# Reading a minibinder interface on YabP

A phenylalanine sits on a strand among acidic neighbours, offering an oily ring in a largely polar stretch of protein. It belongs to our target, the sporulation protein YabP from Bacillota.

Target sequence: MDEFELEKEHRIEIFQREQIKIQGVIHVESFDERQVVVETDLGMLTMVGEEFHITSLDLDKGLMILEGAFTGLEYSGLDRAKMRQRDKGFLQRLFR

The starting minibinder has 63 residues and meets the target with two helices and the loop and short strand between them.

Starting sequence: PPVEDYFTEEELFEIRREAYREFNEYLKAQGRDPRKLTAETTKEFFEFLKEFKKKKLAEKLAQ

All structures and outcomes here are computed predictions, and none comes from an experiment. Substitutions always refer to the binder. Each mutant is built on and compared with the best design so far, and its substitutions carry forward only where stated.

## The helices and the connecting loop

Q: Binder Arg17 forms a salt bridge with target Glu29, Tyr20 rests on target Val28, and Phe46 covers target Phe31, Asp32, Glu33, Phe52 and His53. What does R17P+Y20M+F46V do?

A: Little change is expected. Pro17 meets target Ser30, Met20 stays on Val28, and Val46 only grazes Phe31. The contacts do not explain why the losses cost so little.

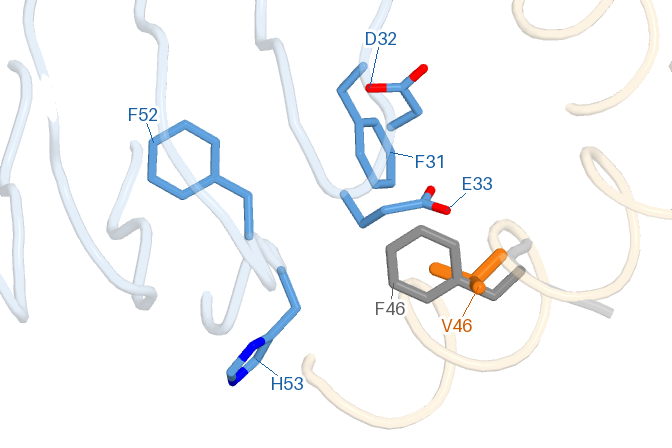
F46V beside target Phe31, Asp32 and His53, with the old side chain gray, the new one orange and target residues blue. Dashes in these pictures mark polar contacts in a single prediction; only those that persist from model to model count as bonds in the text.

Q: In the binder's loop, Arg35 lies against target Leu59, shares a backbone hydrogen bond with it, and pairs with target Asp60. How does R35L fare?

A: It is expected to hurt. No reliable placement emerges for this mutant, plausibly because leucine cannot answer the charge of Asp60.

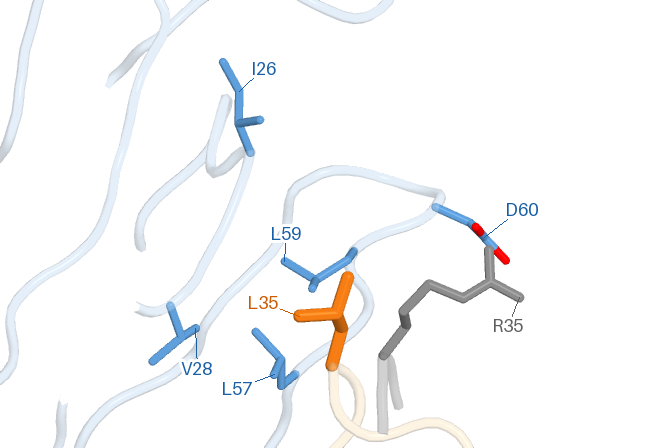
R35L laid onto the earlier design's pose, near target Leu59 and Asp60.

Q: What about R35Q, which offers target Leu59 and Asp60 a polar side chain?

A: This too is expected to hurt, and the pose is uncertain. Glutamine can form hydrogen bonds but is neutral, suggesting that polarity alone falls short.

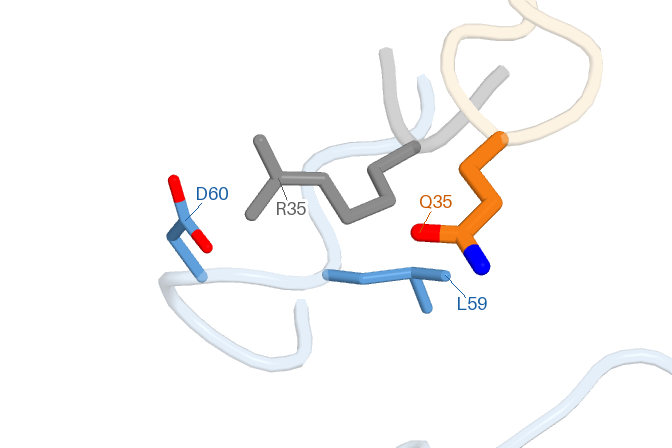
R35Q beside target Leu59 and Asp60.

Q: Phe13, on the binder's first helix, just brushes target Ser30 and Val37. Does F13M matter?

A: It should make little difference, although its placement is unsure. A marginal contact may accept either hydrophobic side chain.

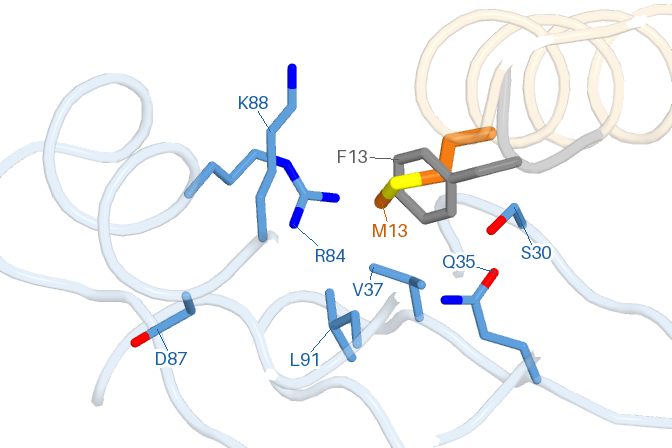
F13M near target Ser30, Gln35 and Val37.

Q: Binder Tyr20 touches target Val28, loop residue Pro34 grazes target Leu57, and strand residue Leu37 holds Leu57 through packing and a backbone hydrogen bond. What follows from Y20E+P34V+L37V?

A: The combination is expected to hurt, leaving no dependable pose. A charge beside Val28 or a shorter reach toward Leu57 could be responsible, but the effects cannot be separated.

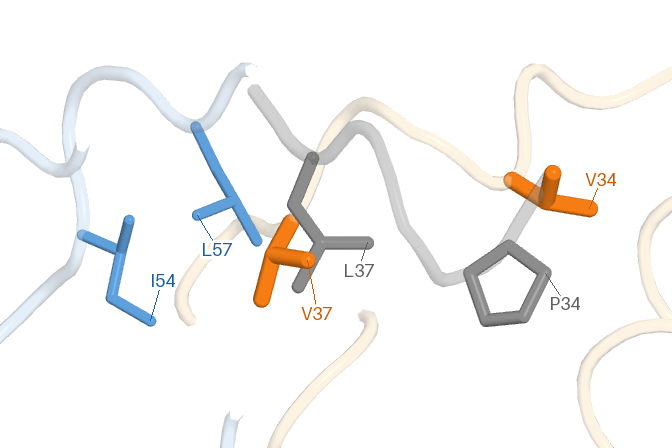
L37V and P34V near target Ile54 and Leu57.

## Around target Asp32

Q: Phe46, on the binder's second helix, spans target Phe31 to Glu33, plus Phe52 and His53. What happens when F46Y adds a hydroxyl?

A: It is expected to help, and this becomes the best design so far. Tyr46 still lies against target Phe31, Asp32 and Glu33, and now hydrogen-bonds to the backbone of Asp32, Glu33 and Phe52. The hydroxyl probably satisfies polar groups that phenylalanine could only cover.

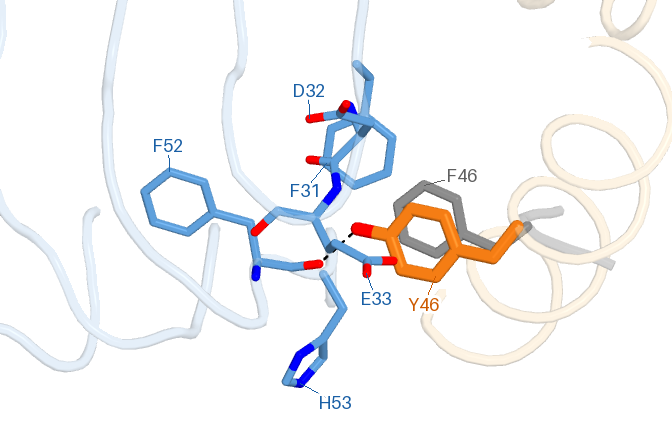
F46Y among target Phe31, Asp32, Glu33, Phe52 and His53.

Q: Binder Phe13 now rests on target Val37, while Arg16 forms a salt bridge with target Asp32 and a hydrogen bond with Gln35. Where does F13M+R16D lead?

A: The pair is expected to hurt, and its contacts are unresolved. Since F13M alone was neutral earlier, suspicion falls on Asp16, which would set one acid against another.

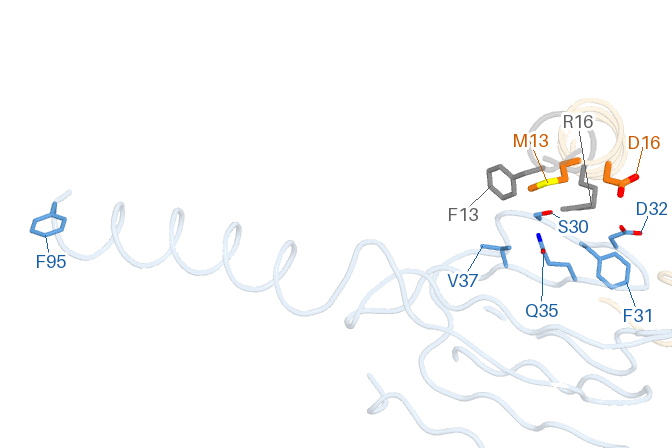
R16D and F13M near target Asp32, Gln35 and Val37.

## Along target His53 to Asp60

Q: Binder Leu37 pairs with target Leu57, while Lys43, on the second helix, has no lasting partner. What do you make of L37I+K43D?

A: Together they are expected to help, and both carry forward. Ile37 keeps the packing and backbone bond, and Asp43 skims target His53, though Tyr46 loses its bond to target Glu33. Isoleucine's preference for strands may contribute, but neither substitution is tested alone.

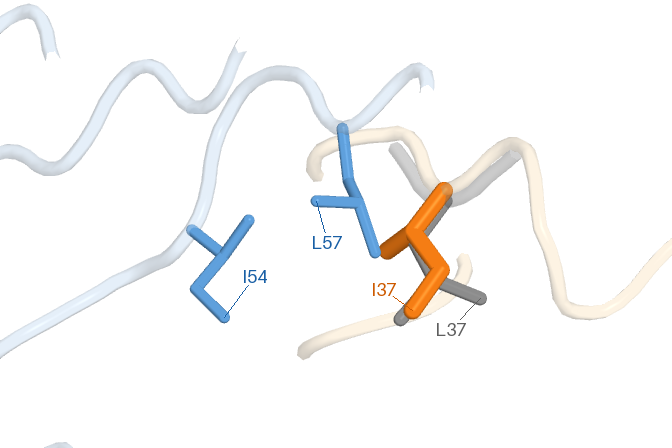
L37I beside target Ile54 and Leu57.

Q: On the binder's strand, Lys36 bridges target Asp58 and Asp60. Binder Thr42 nestles against target Phe31 and His53 and hydrogen-bonds to the Ile54 backbone. How about K36A+T42I?

A: Expect it to hurt badly. No trustworthy pose remains, perhaps because the lysine's charge and the threonine's hydroxyl disappear together.

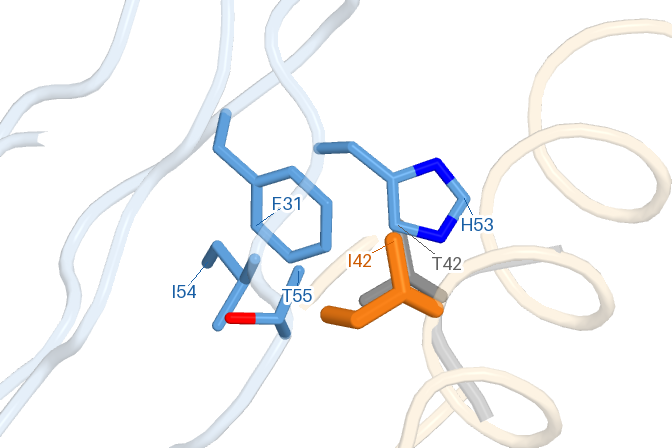
T42I laid onto the earlier design's pose, near target Phe31, His53 and Ile54.

Q: Binder Arg35 engages target Leu59 and Asp60, Ala39 sits against target Thr55 and bonds to it and His53, and Tyr46 covers target Phe31 to Glu33. What does R35K+A39K+Y46K bring?

A: This is expected to hurt greatly, with no settled placement. Lysine may crowd the alanine's space or poorly replace the ring, but blame cannot be assigned to any one position.

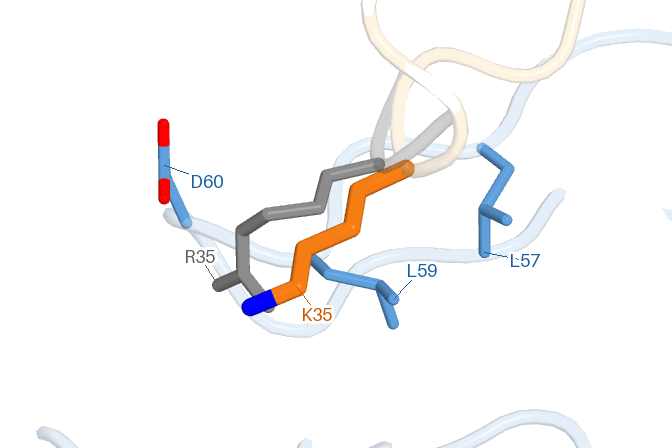
R35K laid onto the earlier design's pose, near target Leu57, Leu59 and Asp60.

Q: K36N changes only the binder lysine that faces target Asp58 and Asp60. What is your guess?

A: It is expected to hurt. Asn36 makes only glancing contact with target Leu57 and Asp58, and the loss of both salt bridges is the likely cause.

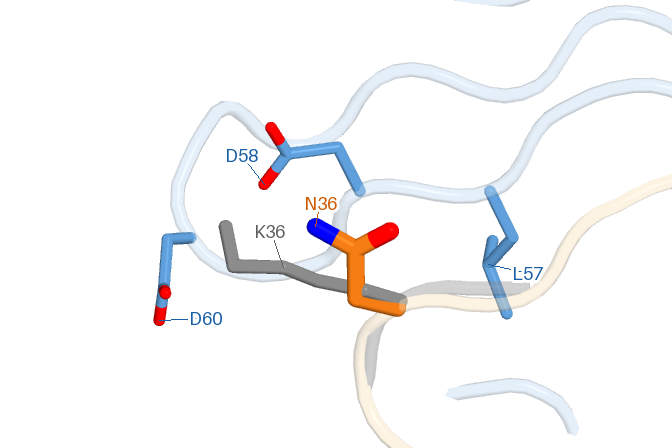
K36N beside target Leu57, Asp58 and Asp60.

Q: Binder Phe13 meets target Val37, Arg17 pairs with target Glu29, and Thr42 contacts target Phe31, His53 and Ile54. How does F13M+R17N+T42Y do?

A: The trio is expected to hurt severely, and cannot be placed reliably. Tyrosine may be too large for the threonine's niche, and asparagine cannot keep the salt bridge.

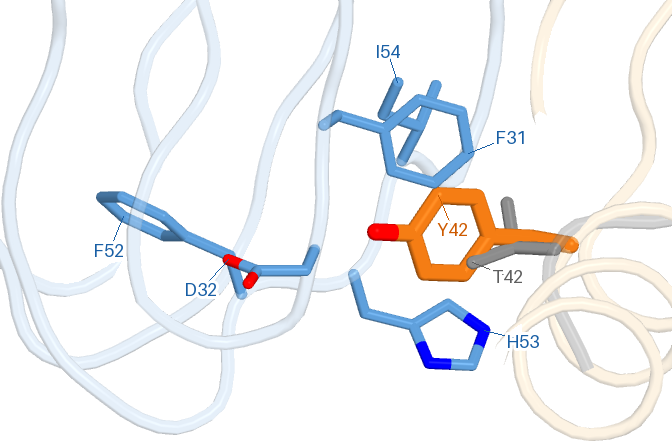
T42Y laid onto the earlier design's pose, near target Phe31, His53 and Ile54.

Q: Binder Arg35 still holds target Leu59 and Asp60. What does R35L do now that Tyr46, Ile37 and Asp43 are in the binder?

A: Here it is expected to hurt a great deal, again without a clear pose. The gains elsewhere apparently cannot stand in for this arginine.

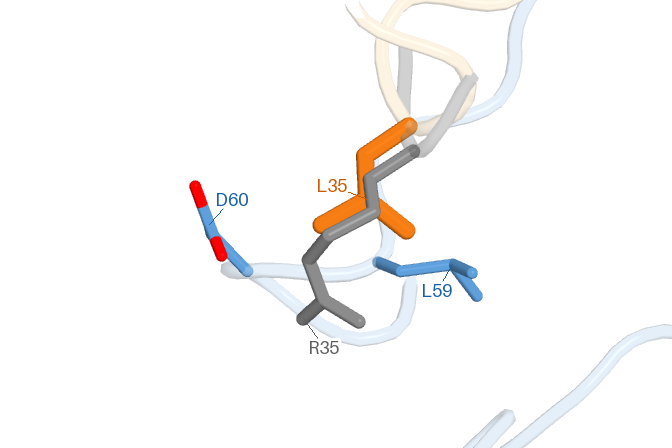
R35L laid onto the earlier design's pose, beside target Leu59 and Asp60.

Q: Binder Arg21 has no steady partner, Arg35 meets target Leu59 and Asp60, and Asp43 skims target His53. What comes of R21M+R35M+D43I?

A: It is expected to hurt sharply, leaving the placement in doubt. That fits a need for positive charge at position 35, although the other substitutions may contribute.

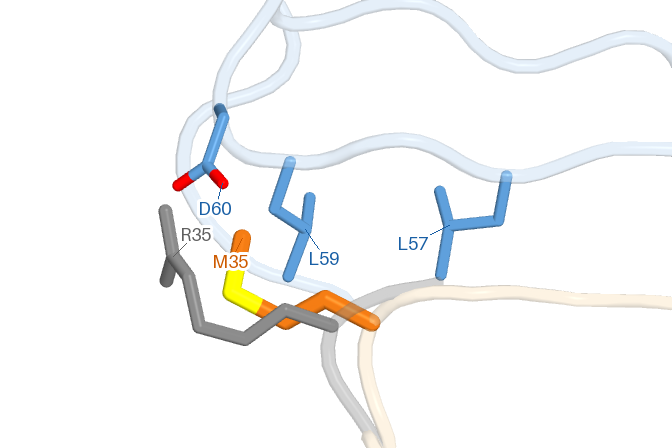
R35M laid onto the earlier design's pose, near target Leu57, Leu59 and Asp60.

## Around target Phe31

Q: Binder Tyr20 now touches target Val28 and Phe31, Pro34 grazes target Leu57, and Tyr46 bonds to the target backbone at Asp32 and Phe52. What about Y20L+P34S+Y46M?

A: The expected result is a draw. Leu20 contacts target Val28, Ser30 and Phe31, Ser34 still grazes Leu57, and binder Thr42 gains packing against target Ile54. Met46 keeps the tyrosine's packing partners without its hydrogen bonds, so gains and losses may cancel.

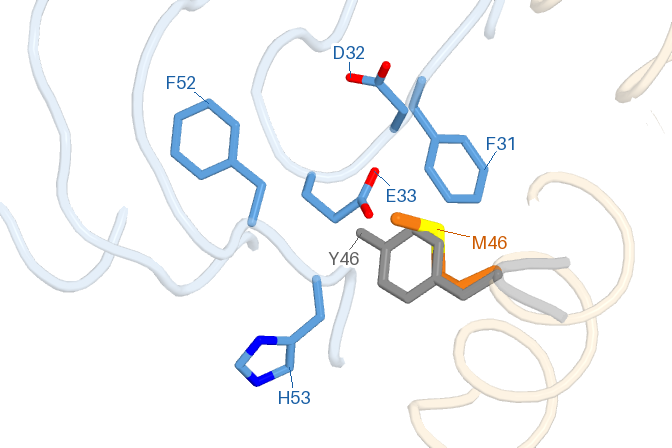
Y46M among target Phe31, Asp32, Glu33 and Phe52.

Q: Phe45, on the binder's second helix, leans on target Phe31. How does F45L compare?

A: It is expected to hurt. Leu45 still reaches Phe31, and binder Lys53 gains a salt bridge with target Asp32. However, Ala39 loses its packing against target Thr55, and Tyr46 its bond to Asp32. The larger ring may help seat the whole helix.

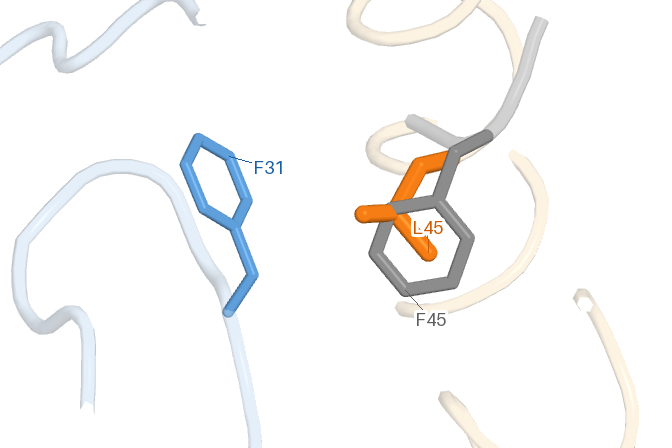
F45L beside target Phe31.

Q: Binder Tyr20 lies on target Val28 and Phe31. What does Y20L do by itself?

A: Alone, it is expected to help, and it joins the best design so far. Leu20 keeps both partners, while binder Phe13 gains contact with target Ser30. A compact, nonpolar side chain may let the first helix settle more comfortably.

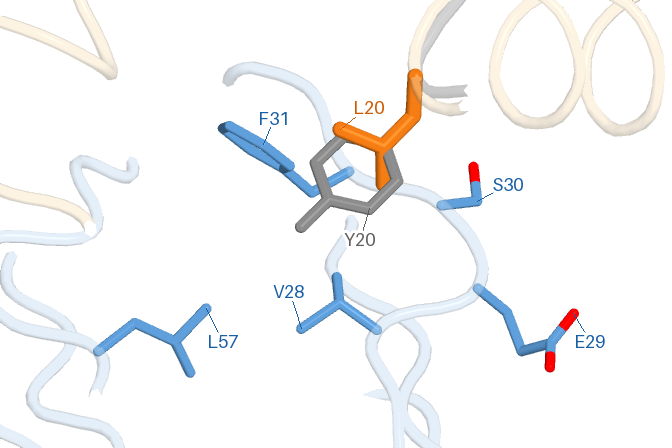
Y20L near target Val28, Ser30 and Phe31.

Q: Binder Arg35 engages target Leu59 and Asp60, Ile37 pairs with target Leu57, and Thr41, on the second helix, has no steady target contact. Where does R35K+I37Y+T41I land?

A: It is expected to help greatly, and all three are kept. Lys35 preserves the backbone bond, packing and salt bridge. Tyr37 holds Leu57 and also reaches target Phe31, while Ile41 finds no lasting partner. Binder Ala39 loses its bond to target His53, and binder Asp33 comes near the like charge of target Asp60. The added ring is a tempting explanation for the gain, but no mutant isolates it.

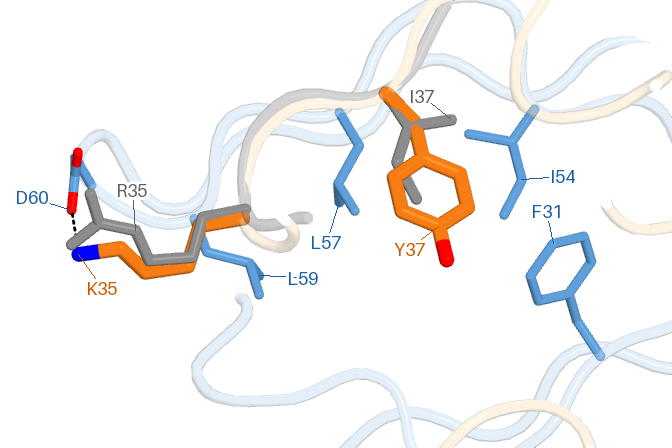
R35K and I37Y near target Phe31, Leu57, Leu59 and Asp60.

## The whole interface

The best design overall carries Y20L+R35K+L37Y+T41I+K43D+F46Y. It is predicted to be far better than the start, with a confidently modelled interface.

Final sequence: PPVEDYFTEEELFEIRREALREFNEYLKAQGRDPKKYTAEITDEFYEFLKEFKKKKLAEKLAQ

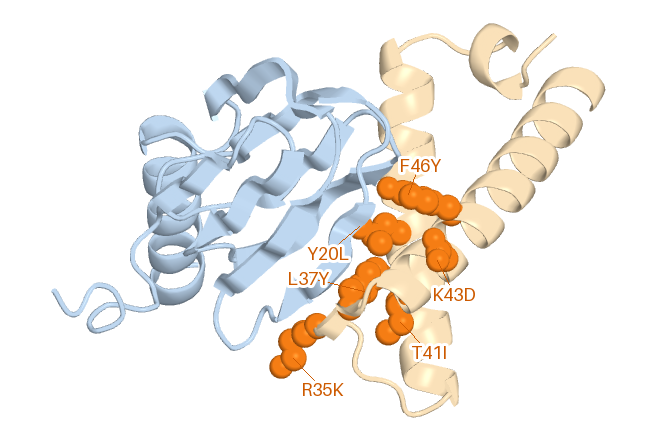
The final complex, with the target pale blue, the binder pale orange and side chains that differ from the start as orange spheres.

The predictions favor a hydrophobic collar around target Phe31: leucine at binder position 20, phenylalanine at 45, and tyrosine at 46, whose hydroxyl can reach the target backbone. Tyrosine at 37 joins them, though its support comes from a combined mutant.

Along the target's strand, they favor backbone pairing through binder positions 35, 37 and 39, with small residues at Ala39 and Thr42. Positive charges at binder positions 35 and 36 suit target Asp60 and Asp58, with either arginine or lysine serving at 35. Binder Arg16 similarly suits target Asp32, while the case for Arg17 is weaker.

They disfavor neutral residues at 35 or 36 and leucine at 45. With less certainty, because these changes came in combinations, they also argue against acids at 16 or 20 and bulky side chains at 39 or 42.